An arginine dominates this site. It sits where a helix gives way to a loop, and its long, positively charged side chain offers an antibody both a charge to pair with and a broad surface to lie against. The target is a type VI secretion protein, part of the bacterial machinery that injects proteins into neighbouring cells. In what follows, every structure and every binding effect is computed; none has been measured.

Target sequence: MVDKDILKKRLEAANFISNNGRVLRTINVLRYKYSELKSVESVVAMDGVEKWEFLDCVNYLTEERYIRLRDIATKNEVLELSQDVNYRNLEAKLTSKGIKLLARGIIDDMVEV

Starting antibody, heavy chain variable domain (HC) and light chain variable domain (LC): VH: QVQLQQSGAELVKPGASVKLSCKASGYTFTKRFIYWVKQRPGQGLEWIGEINTSNGKTNFNEKFKSKATLTVDKSSSTAYMQLSSLTSEDSAVYYCTRMGPNGYWGQGTLVTVSA VL: DIQMTQSPASLSVSVGETVTITCRASENIYGYLAWYQQKQGKSPQLLVYAANILDDGVPSRFSGSGSGTQYSLKINSLQSEDFGSYYCQHNGRYTSTFGGGTKLEIK

Predicted complex (target, then binder):
């Protein structure tokens, strides 16, 4: 019998891989321009991506340098999401590494491109 | 340095199957997708399908979905394509290639289907 | 599936000329486009990926451009080694489609 907690963790892991791809592809709609994170969130929410899932993806994609974050008002680069940063003030853009990932020049097991 | 070495030419009869190989060297095999391309004599390129070499997941051109099977052997860094129920329409050169930047192509394998 | 319409089907040009080959997709492909060169009797070789990024070792006389449904490969000051066939390719999430090809011949 599969433990309910184990099954839940497997579903969350599968969602993370798929959601990373959704977020990355959504940012790619404008490819060479910044997309506001609140706008990207709104788009992926139509596919059932919850806020905590979206922020997990933004963290991962930023840490792996597939996307670059900056403050909308100041244009200062933001290297990570933190408790002191309101993500609704941020925008994201694909890096060259993110473009290569989408072009299948990189395999990342945590991102379904 | 990067190389995709394909298996040798095949002469086969209609209705048979053939399994083509594509051995990678000079890079980490599981870090790149492999896809397969068909080219009939004097004609253009036709995408058959692709395989994620890390997890084995495949996508196919619908035209080839029942014709081709793609697999990998990670331990030998080799991708395979099996073509089934061969007809004269399957006579072509078949290429393997890795997708994306620094996209290297194998030398091609000629398959000839002859009664 | 996405249709890729490549034009022209053939060109007859002289060394030193500049050519443009175009590829039109049936729907927005978001820059998921590559260009390949195939010389007579040889395997194809990647020239451009992600619509406008030259692969390593490709001469700077080649350039890719475009967005949405319209993409182009430009070859400035053709060299004798540039003659052959050229293909665009859409590299979509689930499927991939080559254009019909352009044969570039010496005039």
């Amino acid at each position: 019998m599969v433990d309910k907690d184990i099954l839940k963790k497997r579903l969350e892991a599968a969602n993370f891989i798929s959601n990373n791809g959704r977020v990355l592809r959504t940012i790619n709609v404008l490819r060479y321009k910044y997309s506001e994170l609140k706008s990207v969130e709104s788009v992926v929410a139509m596919d059932g991506v919850e806020k905590w899932e979206f922020l997990d993806c933004v963290n991962y994609l930023t840490e792996e340098r597939y996307i670059r974050l900056r403050d909308i008002a100041t244009k200062n680069e933001v290297l990570e999401l933190s408790q002191d940063v309101n993500y609704r003030n941020l925008e994201a853009k694909l890096t060259s590494k993110g473009i290569k990932l989408l072009a299948r020049g990189i395999i990342d097991d945590m991102v379904e491109v | 340095q990067v190389q995709l070495q394909q298996s040798g030419a095949e002469l086969v009869k209609p209705g048979a199957s053939v399994k083509l190989s594509c051995k990678a060297s000079g890079y980490t095999f599981t870090k790149r997708f492999i896809y397969w391309v068909k080219q009939r004599p004097g004609q253009g390129l036709e995408w058959i399908g692709e395989i994620n070499t890390s997890n084995g997941k495949t996508n196919f051109n619908e035209k080839f979905k029942s014709k081709a099977t793609l697999t990998v052997d990670k331990s030998s860094s080799t991708a395979y394509m099996q073509l089934s129920s061969l007809t004269s329409e399957d006579s072509a050169v078949y290429y393997c290639t890795r997708m994306g930047p620094n996209g290297y192509w194998g030398q091609g394998t000629l398959v000839t289907v002859s009664a | 599936d996405i249709q890729m319409t490549q034009s022209p089907a053939s060109l007859s040009v002289s060394v030193g000329e500049t050519v443009t080959i175009t590829c039109r997709a049936s729907e927005n492909i978001y820059g998921y486009l590559a260009w390949y060169q195939q010389k007579q009797g040889k395997s194809p070789q990647l020239l451009v990926y992600a619509a406008n990024i030259l692969d390593d070792g490709v001469p700077s006389r080649f350039s890719g451009s475009g967005s949405g449904t319209q993409y182009s490969l430009k070859i400035n000051s053709l060299q004798s080694e540039d003659f052959g066939s050229y293909y665009c390719q859409h590299n979509g999430r689930y499927t991939s489609t080559f254009g019909g090809g352009t044969k570039l011949e010496i005039k």

The arginine is target R104. Around it lie further positive residues (R25, R31, K100), greasy ones (V29, L102, I107, V113) and two acids, D109 and E112. Antibody residues are numbered sequentially along each chain. In the starting model, HC E50 forms a salt bridge with R104, HC K57 pairs with E112, and the light chain covers the helices. Each mutant below is compared with the working design, which changes only when a mutant is predicted to bind better.

When HC R32→G/HC F33→M/HC N52→Q is applied, contact with the target should weaken greatly. All three residues belong to the heavy chain's first two loops. In the working design, the R32 side chain hydrogen-bonds to the backbone of target G105, F33 lies against R104 and I107, and N52 touches I107. The mutant yields no trustworthy pose, so its new contacts cannot be read. Glycine has no side chain with which to replace R32's hydrogen bond, which may contribute, but the three substitutions cannot be separated. The working design stays as it was.

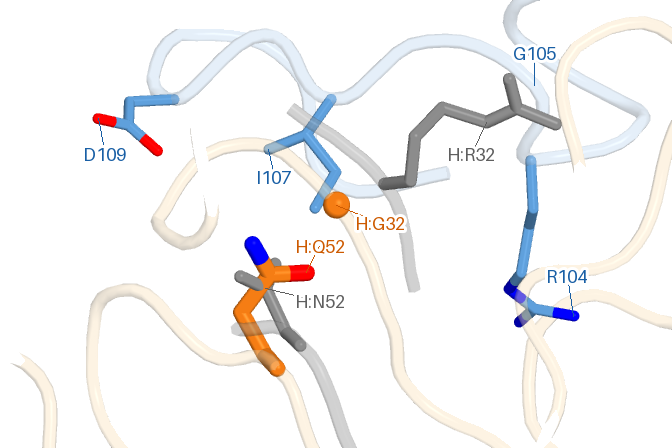
HC N52→Q and HC R32→G laid onto the earlier design's pose, near target R104, G105, I107 and D109; old side chains are gray, new ones orange and target residues blue. Here and below, any dashes link polar atoms that lie close in one sampled model; the text counts only contacts that most of the models share.

If this binder is edited by LC Y32→M, it is predicted to bind the target more strongly. Residue 32 sits in CDR-L1, the light chain's first loop. Tyrosine hydrogen-bonds to target N28 and rests on L102; methionine gives up the hydrogen bond but keeps L102. A contact between LC R93 and V113 also disappears. Since this is a single substitution, the predicted gain belongs to it, and a plausible reason is that a fully nonpolar side chain suits the greasy L102. The mutant becomes the working design.

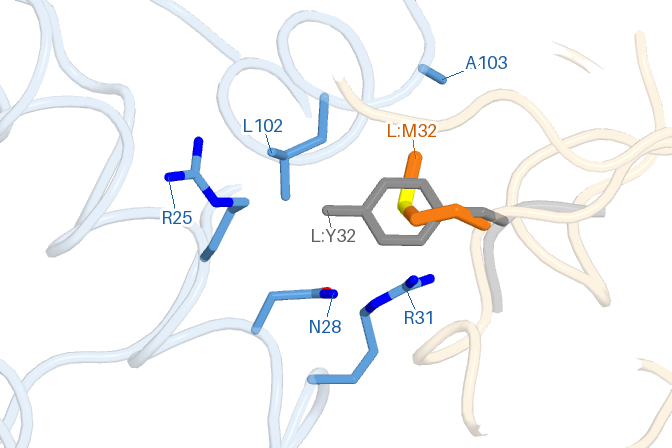
LC Y32→M beside target R25, N28, R31, L102 and A103.

What the HC G56→L/LC Y30→H/LC R93→Q variant does to binding, relative to the working design, is improve it, according to the prediction. HC residue 56, in CDR-H2, has no steady contact with the target before or after. LC H30 keeps what Y30 had: contact with V29 and backbone hydrogen bonds to N28 and R31. The visible change is at LC 93, in CDR-L3. There, arginine sits close to target R25, like charge against like; glutamine instead hydrogen-bonds to R25 and also touches V113, while the backbone bond to R104 persists. Easing that repulsion may help, although the gain cannot be assigned to one substitution. The hydrogen bond from HC R32 to G105 is lost along the way. All three substitutions carry forward.

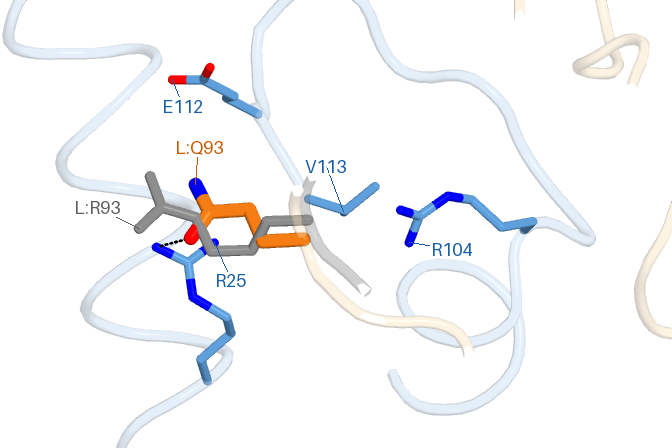
LC R93→Q beside target R25, R104, E112 and V113.

It is through HC P101→G that the binder is next modified, and its predicted affinity for the target falls. P101, in CDR-H3, rests on target K100, A103 and G105. Glycine keeps only a light touch on G105. HC R32 regains its hydrogen bond to the G105 backbone, yet the prediction still worsens. The likely reason is simple: glycine has no side chain to cover the surface that proline covers. P101 stays.

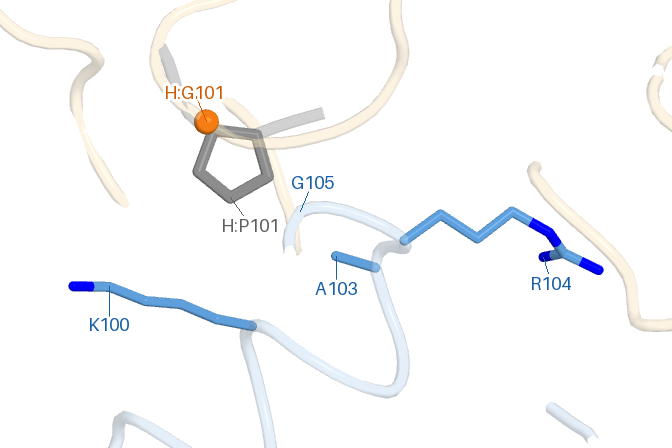
HC P101→G beside target K100, A103, R104 and G105.

When HC T30→S/HC S54→A/LC N91→L is applied, contact with the target should, by prediction, weaken greatly. In the working design, HC T30 only grazes I107, HC S54 hydrogen-bonds to D109, and LC N91 lies against R104. The mutant gives no dependable pose. Alanine cannot make the hydrogen bond that serine offers D109, which may be part of the loss; how much each substitution contributes is unknown. The working design is unchanged.

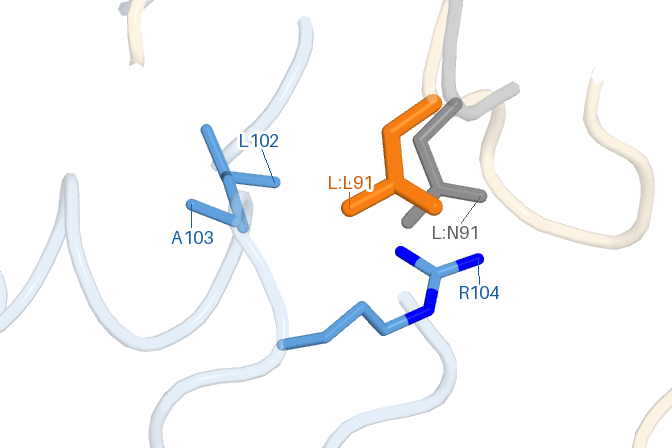
LC N91→L laid onto the earlier design's pose, beside target L102, A103 and R104.

If this binder is edited by HC R32→F/HC S54→N/LC M32→L, it is predicted to bind the target much less strongly. Here the pose can be read. HC F32 still touches G105 but loses R32's hydrogen bond to the R104 backbone. HC N54 keeps the hydrogen bond to D109 and adds contact there, and HC N52 gains a bond to the same acid. LC L32 stays on L102 but leaves A103, while LC Q93 loses both its hydrogen bond to R25 and its contact with it. Phenylalanine's side chain cannot hydrogen-bond, a possible factor, but these exchanges do not fully explain so large a drop. None of the three is kept.

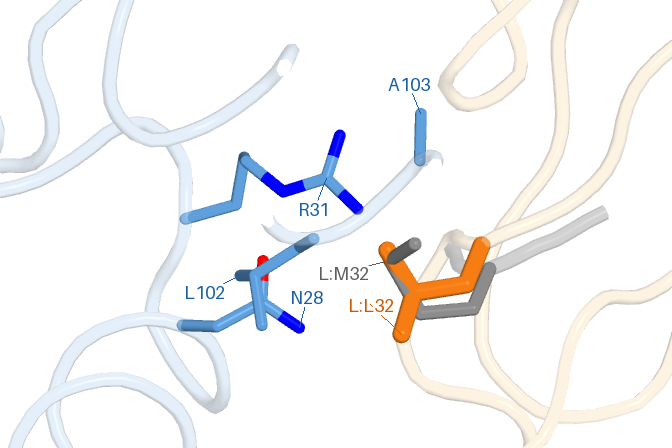
LC M32→L beside target N28, R31, L102 and A103.

What the HC R32→M/HC S54→G/HC N55→S variant does to binding, relative to the working design, is reduce it greatly, again by prediction. Before the change, HC R32 hydrogen-bonds to the R104 backbone and touches G105, HC S54 hydrogen-bonds to D109, and HC N55 brushes D109. Afterwards no contact can be assigned with confidence. Neither methionine nor glycine has a side chain that can replace the polar contacts at 32 and 54, so both may matter, but the mutant does not divide the blame. The working design stands.

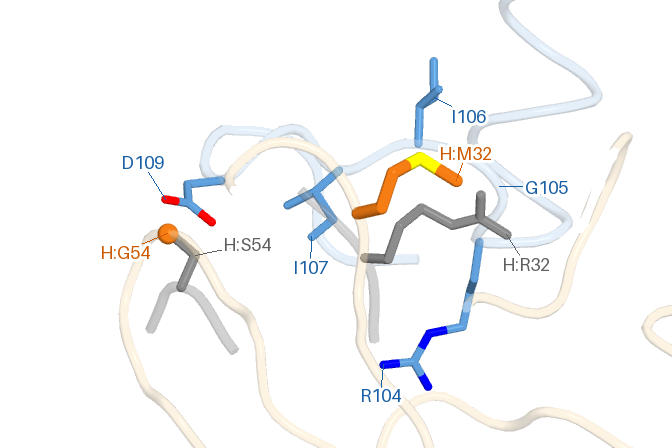
HC R32→M and HC S54→G near target R104, G105, I106, I107 and D109.

It is through HC E50→Y that the binder is modified, and its predicted affinity for the target falls steeply. E50 lies in CDR-H2, facing R104. Its salt bridge in the starting model has become only a slight contact in the current one, yet replacing it alone is costly, and the mutant has no reliable pose. Tyrosine is neutral, so the probable reason is the loss of a negative charge near the arginine. E50 remains.

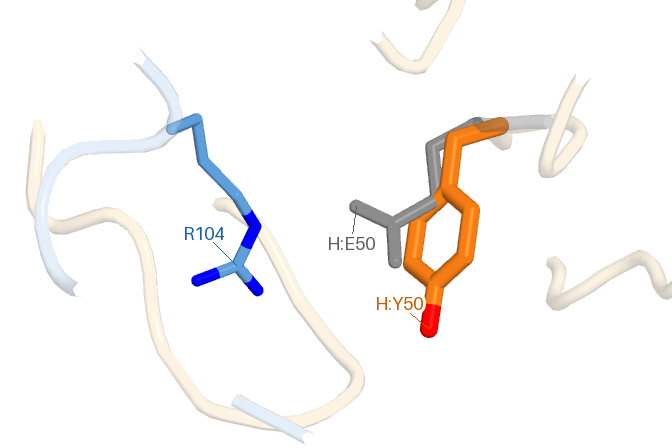
HC E50→Y laid onto the earlier design's pose, beside target R104.

When HC F33→W/LC N52→D/LC N91→Y is applied, contact with the target should strengthen, the model predicts. HC W33 keeps F33's contacts with R104 and I107. LC D52, in CDR-L2, keeps the hydrogen bond to target Y32 and adds a salt bridge with R31. LC Y91 moves from R104 to L102 and A103. Elsewhere, HC R32 hydrogen-bonds to the G105 backbone, and HC N52 and N55 both hydrogen-bond to D109; the backbone bonds from LC H30 and G31 to R31 are lost. An acid placed beside R31 is a sensible reason for some of the gain, but the substitutions arrive together and share it. All three enter the working design.

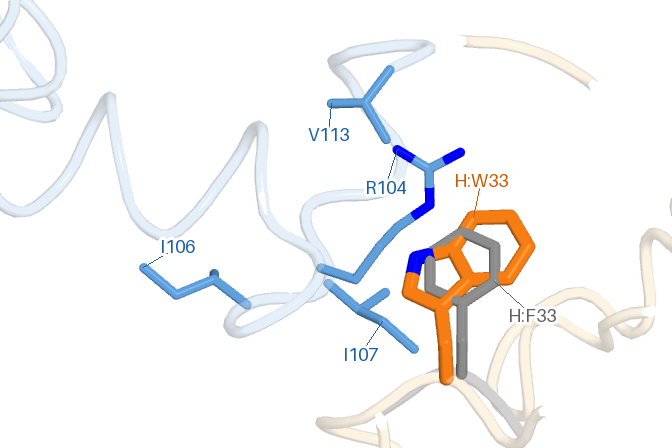
HC F33→W beside target R104, I106, I107 and V113.

If this binder is edited by LC D52→V/LC Y91→K/LC Y94→F, it is predicted to bind the target far less strongly. V52 loses the salt bridge with R31 and the hydrogen bond to Y32, leaving a faint contact with Y32. K91 leaves L102 and A103 and lies against R104, positive charge near positive charge. F94 loses Y94's slight contact with E112. LC H30 regains a backbone bond to R31, but HC N52 and N55 lose their bonds to D109. Unfavourable charge changes at 52 and 91 probably contribute, in unknown shares. The working design is kept.

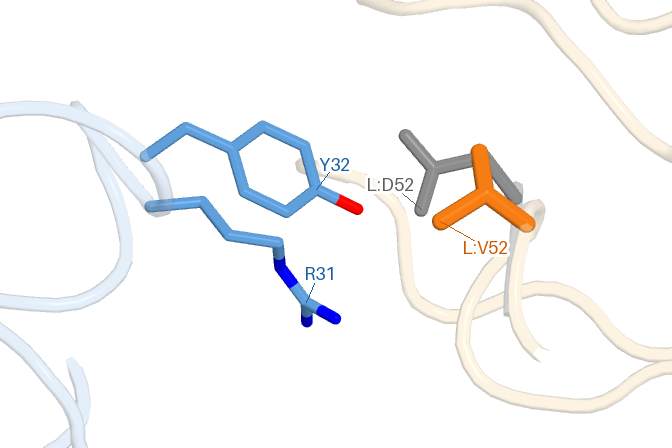
LC D52→V beside target R31 and Y32.

What the HC W33→F/HC P101→G/LC Y91→N variant does to binding, relative to the working design, is reduce it, by prediction. HC F33 holds R104 and I107 and even adds V113. HC G101 retains only a light touch on G105, and LC N91 merely skims L102, A103 and R104. LC H30 and G31 regain backbone bonds to R31 and LC M32 reaches A103, while HC N52 and N55 lose their bonds to D109. Glycine at 101 was predicted to be worse on its own earlier, so the missing proline side chain is a likely part of this loss; the other two shares stay open. Nothing is carried forward.

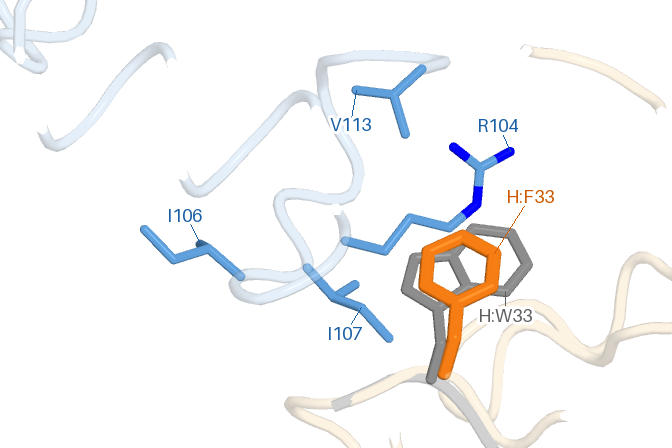
HC W33→F beside target R104, I106, I107 and V113.

It is through HC N52→R that the binder is modified, and its predicted affinity for the target falls sharply. N52 touches I107 and hydrogen-bonds to D109. With arginine, no pose can be trusted. Charge does not explain this, since a positive side chain could in principle suit D109; arginine's much greater size may be the problem, but the contacts cannot confirm it. N52 stays.

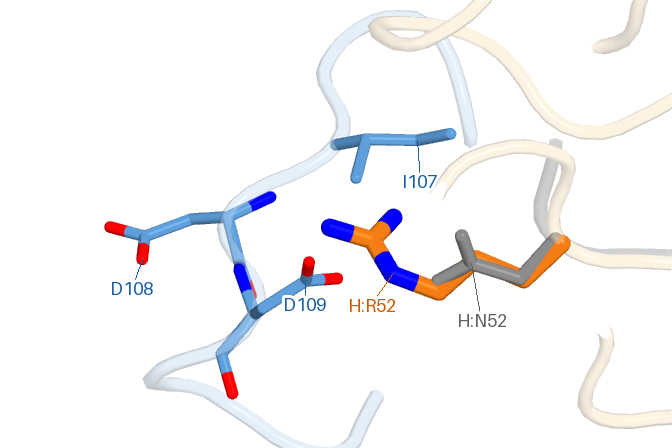
HC N52→R laid onto the earlier design's pose, beside target I107, D108 and D109.

When LC Q93→R is applied, contact with the target should persist essentially unchanged, according to the prediction. Arginine again sits near like charges, now R22 as well as R25, and loses V113. In return it forms a salt bridge with E112, and the backbone bond to R104 is kept. The attraction and the repulsion may roughly cancel. With no clear gain, Q93 remains in the working design.

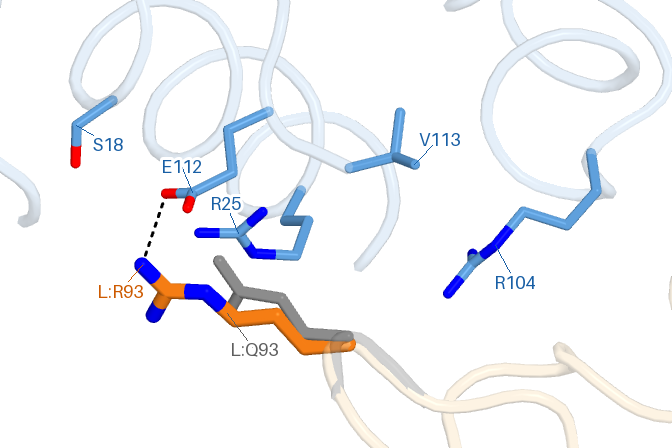
LC Q93→R beside target S18, R25, R104, E112 and V113.

If this binder is edited by HC E50→D/HC G100→N/LC D52→V, it is predicted to bind the target much less strongly. In the working design, HC E50 again has its salt bridge with R104, HC G100 lightly touches A103, R104 and G105, and LC D52 pairs with R31. The mutant gives no usable pose. Valine cannot supply D52's charge, which may hurt; aspartate keeps the charge at HC 50 on a shorter side chain, and its separate effect is unknown. The working design holds.

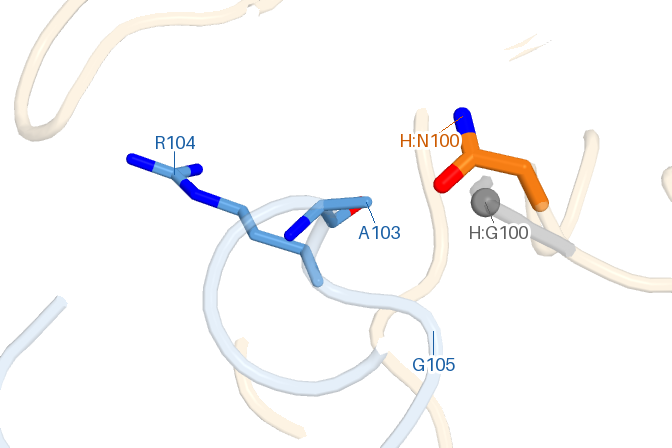
HC G100→N beside target A103, R104 and G105.

What the HC R32→Y/LC Y91→N/LC Y94→K variant does to binding, relative to the working design, is reduce it greatly, the model predicts. HC Y32 touches G105 and I106 but loses the hydrogen bond to the G105 backbone. LC N91 exchanges its contacts with L102 and A103 for a hydrogen bond to the A103 backbone, and LC K94 makes only slight contacts with R104, E112 and V113. LC M32 gains A103 and the LC T95 backbone bonds to R104, but HC P101 leaves A103 and G105, and LC D52 loses its salt bridge with R31. The loss of that charge pair is a likely contributor, though not one that can be isolated. The working design is again retained.

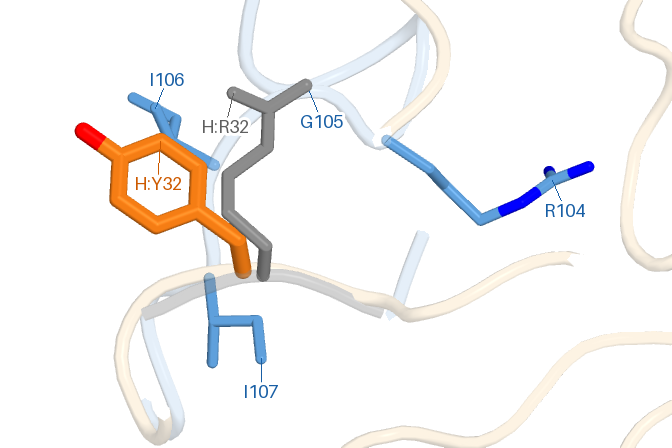
HC R32→Y beside target R104, G105, I106 and I107.

The overall best is therefore the design that gained HC F33→W, LC N52→D and LC N91→Y, on top of LC Y32→M, HC G56→L, LC Y30→H and LC R93→Q. It is predicted to bind far better than the starting antibody.

Final antibody, HC and LC: VH: QVQLQQSGAELVKPGASVKLSCKASGYTFTKRWIYWVKQRPGQGLEWIGEINTSNLKTNFNEKFKSKATLTVDKSSSTAYMQLSSLTSEDSAVYYCTRMGPNGYWGQGTLVTVSA VL: DIQMTQSPASLSVSVGETVTITCRASENIHGMLAWYQQKQGKSPQLLVYAADILDDGVPSRFSGSGSGTQYSLKINSLQSEDFGSYYCQHYGQYTSTFGGGTKLEIK

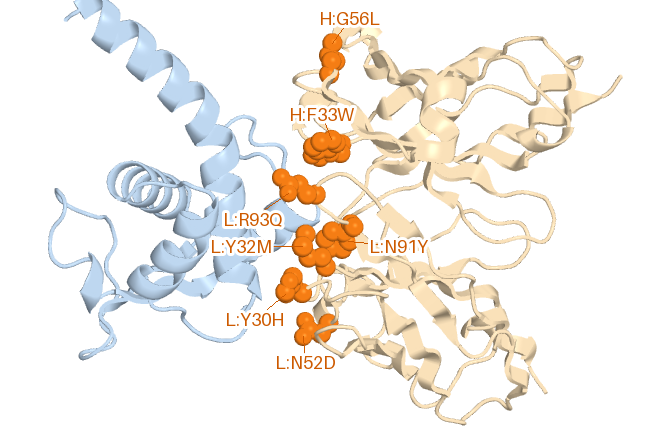
The whole final complex, with the target pale blue, the binder pale orange and the side chains that differ from the start shown as orange spheres.

What does this target want from a binder? The predictions favor a negative side chain facing R104: glutamate at HC 50, where tyrosine alone is very costly and aspartate appears only in a losing combination. They favor a second acid, LC D52, beside R31; valine there occurs only in mutants that fare far worse. Near D109 they favor small polar residues, HC N52 and S54. Arginine at HC 52 fails by itself, while the changes at 54 are never tested alone. HC R32 looks worth keeping, since glycine, phenylalanine, methionine and tyrosine all appear in strongly weakened mutants, though always with company.

For the greasy patches, the predictions favor proline at HC 101, methionine at LC 32 over L102, and, less certainly, aromatic residues at HC 33 and LC 91. LC 93 tolerates glutamine or arginine about equally in the final setting. What to avoid, on this evidence, is glycine at HC 101, a neutral residue in place of HC E50, and, more tentatively, new positive charge near the target's arginines unless an acid such as E112 can balance it.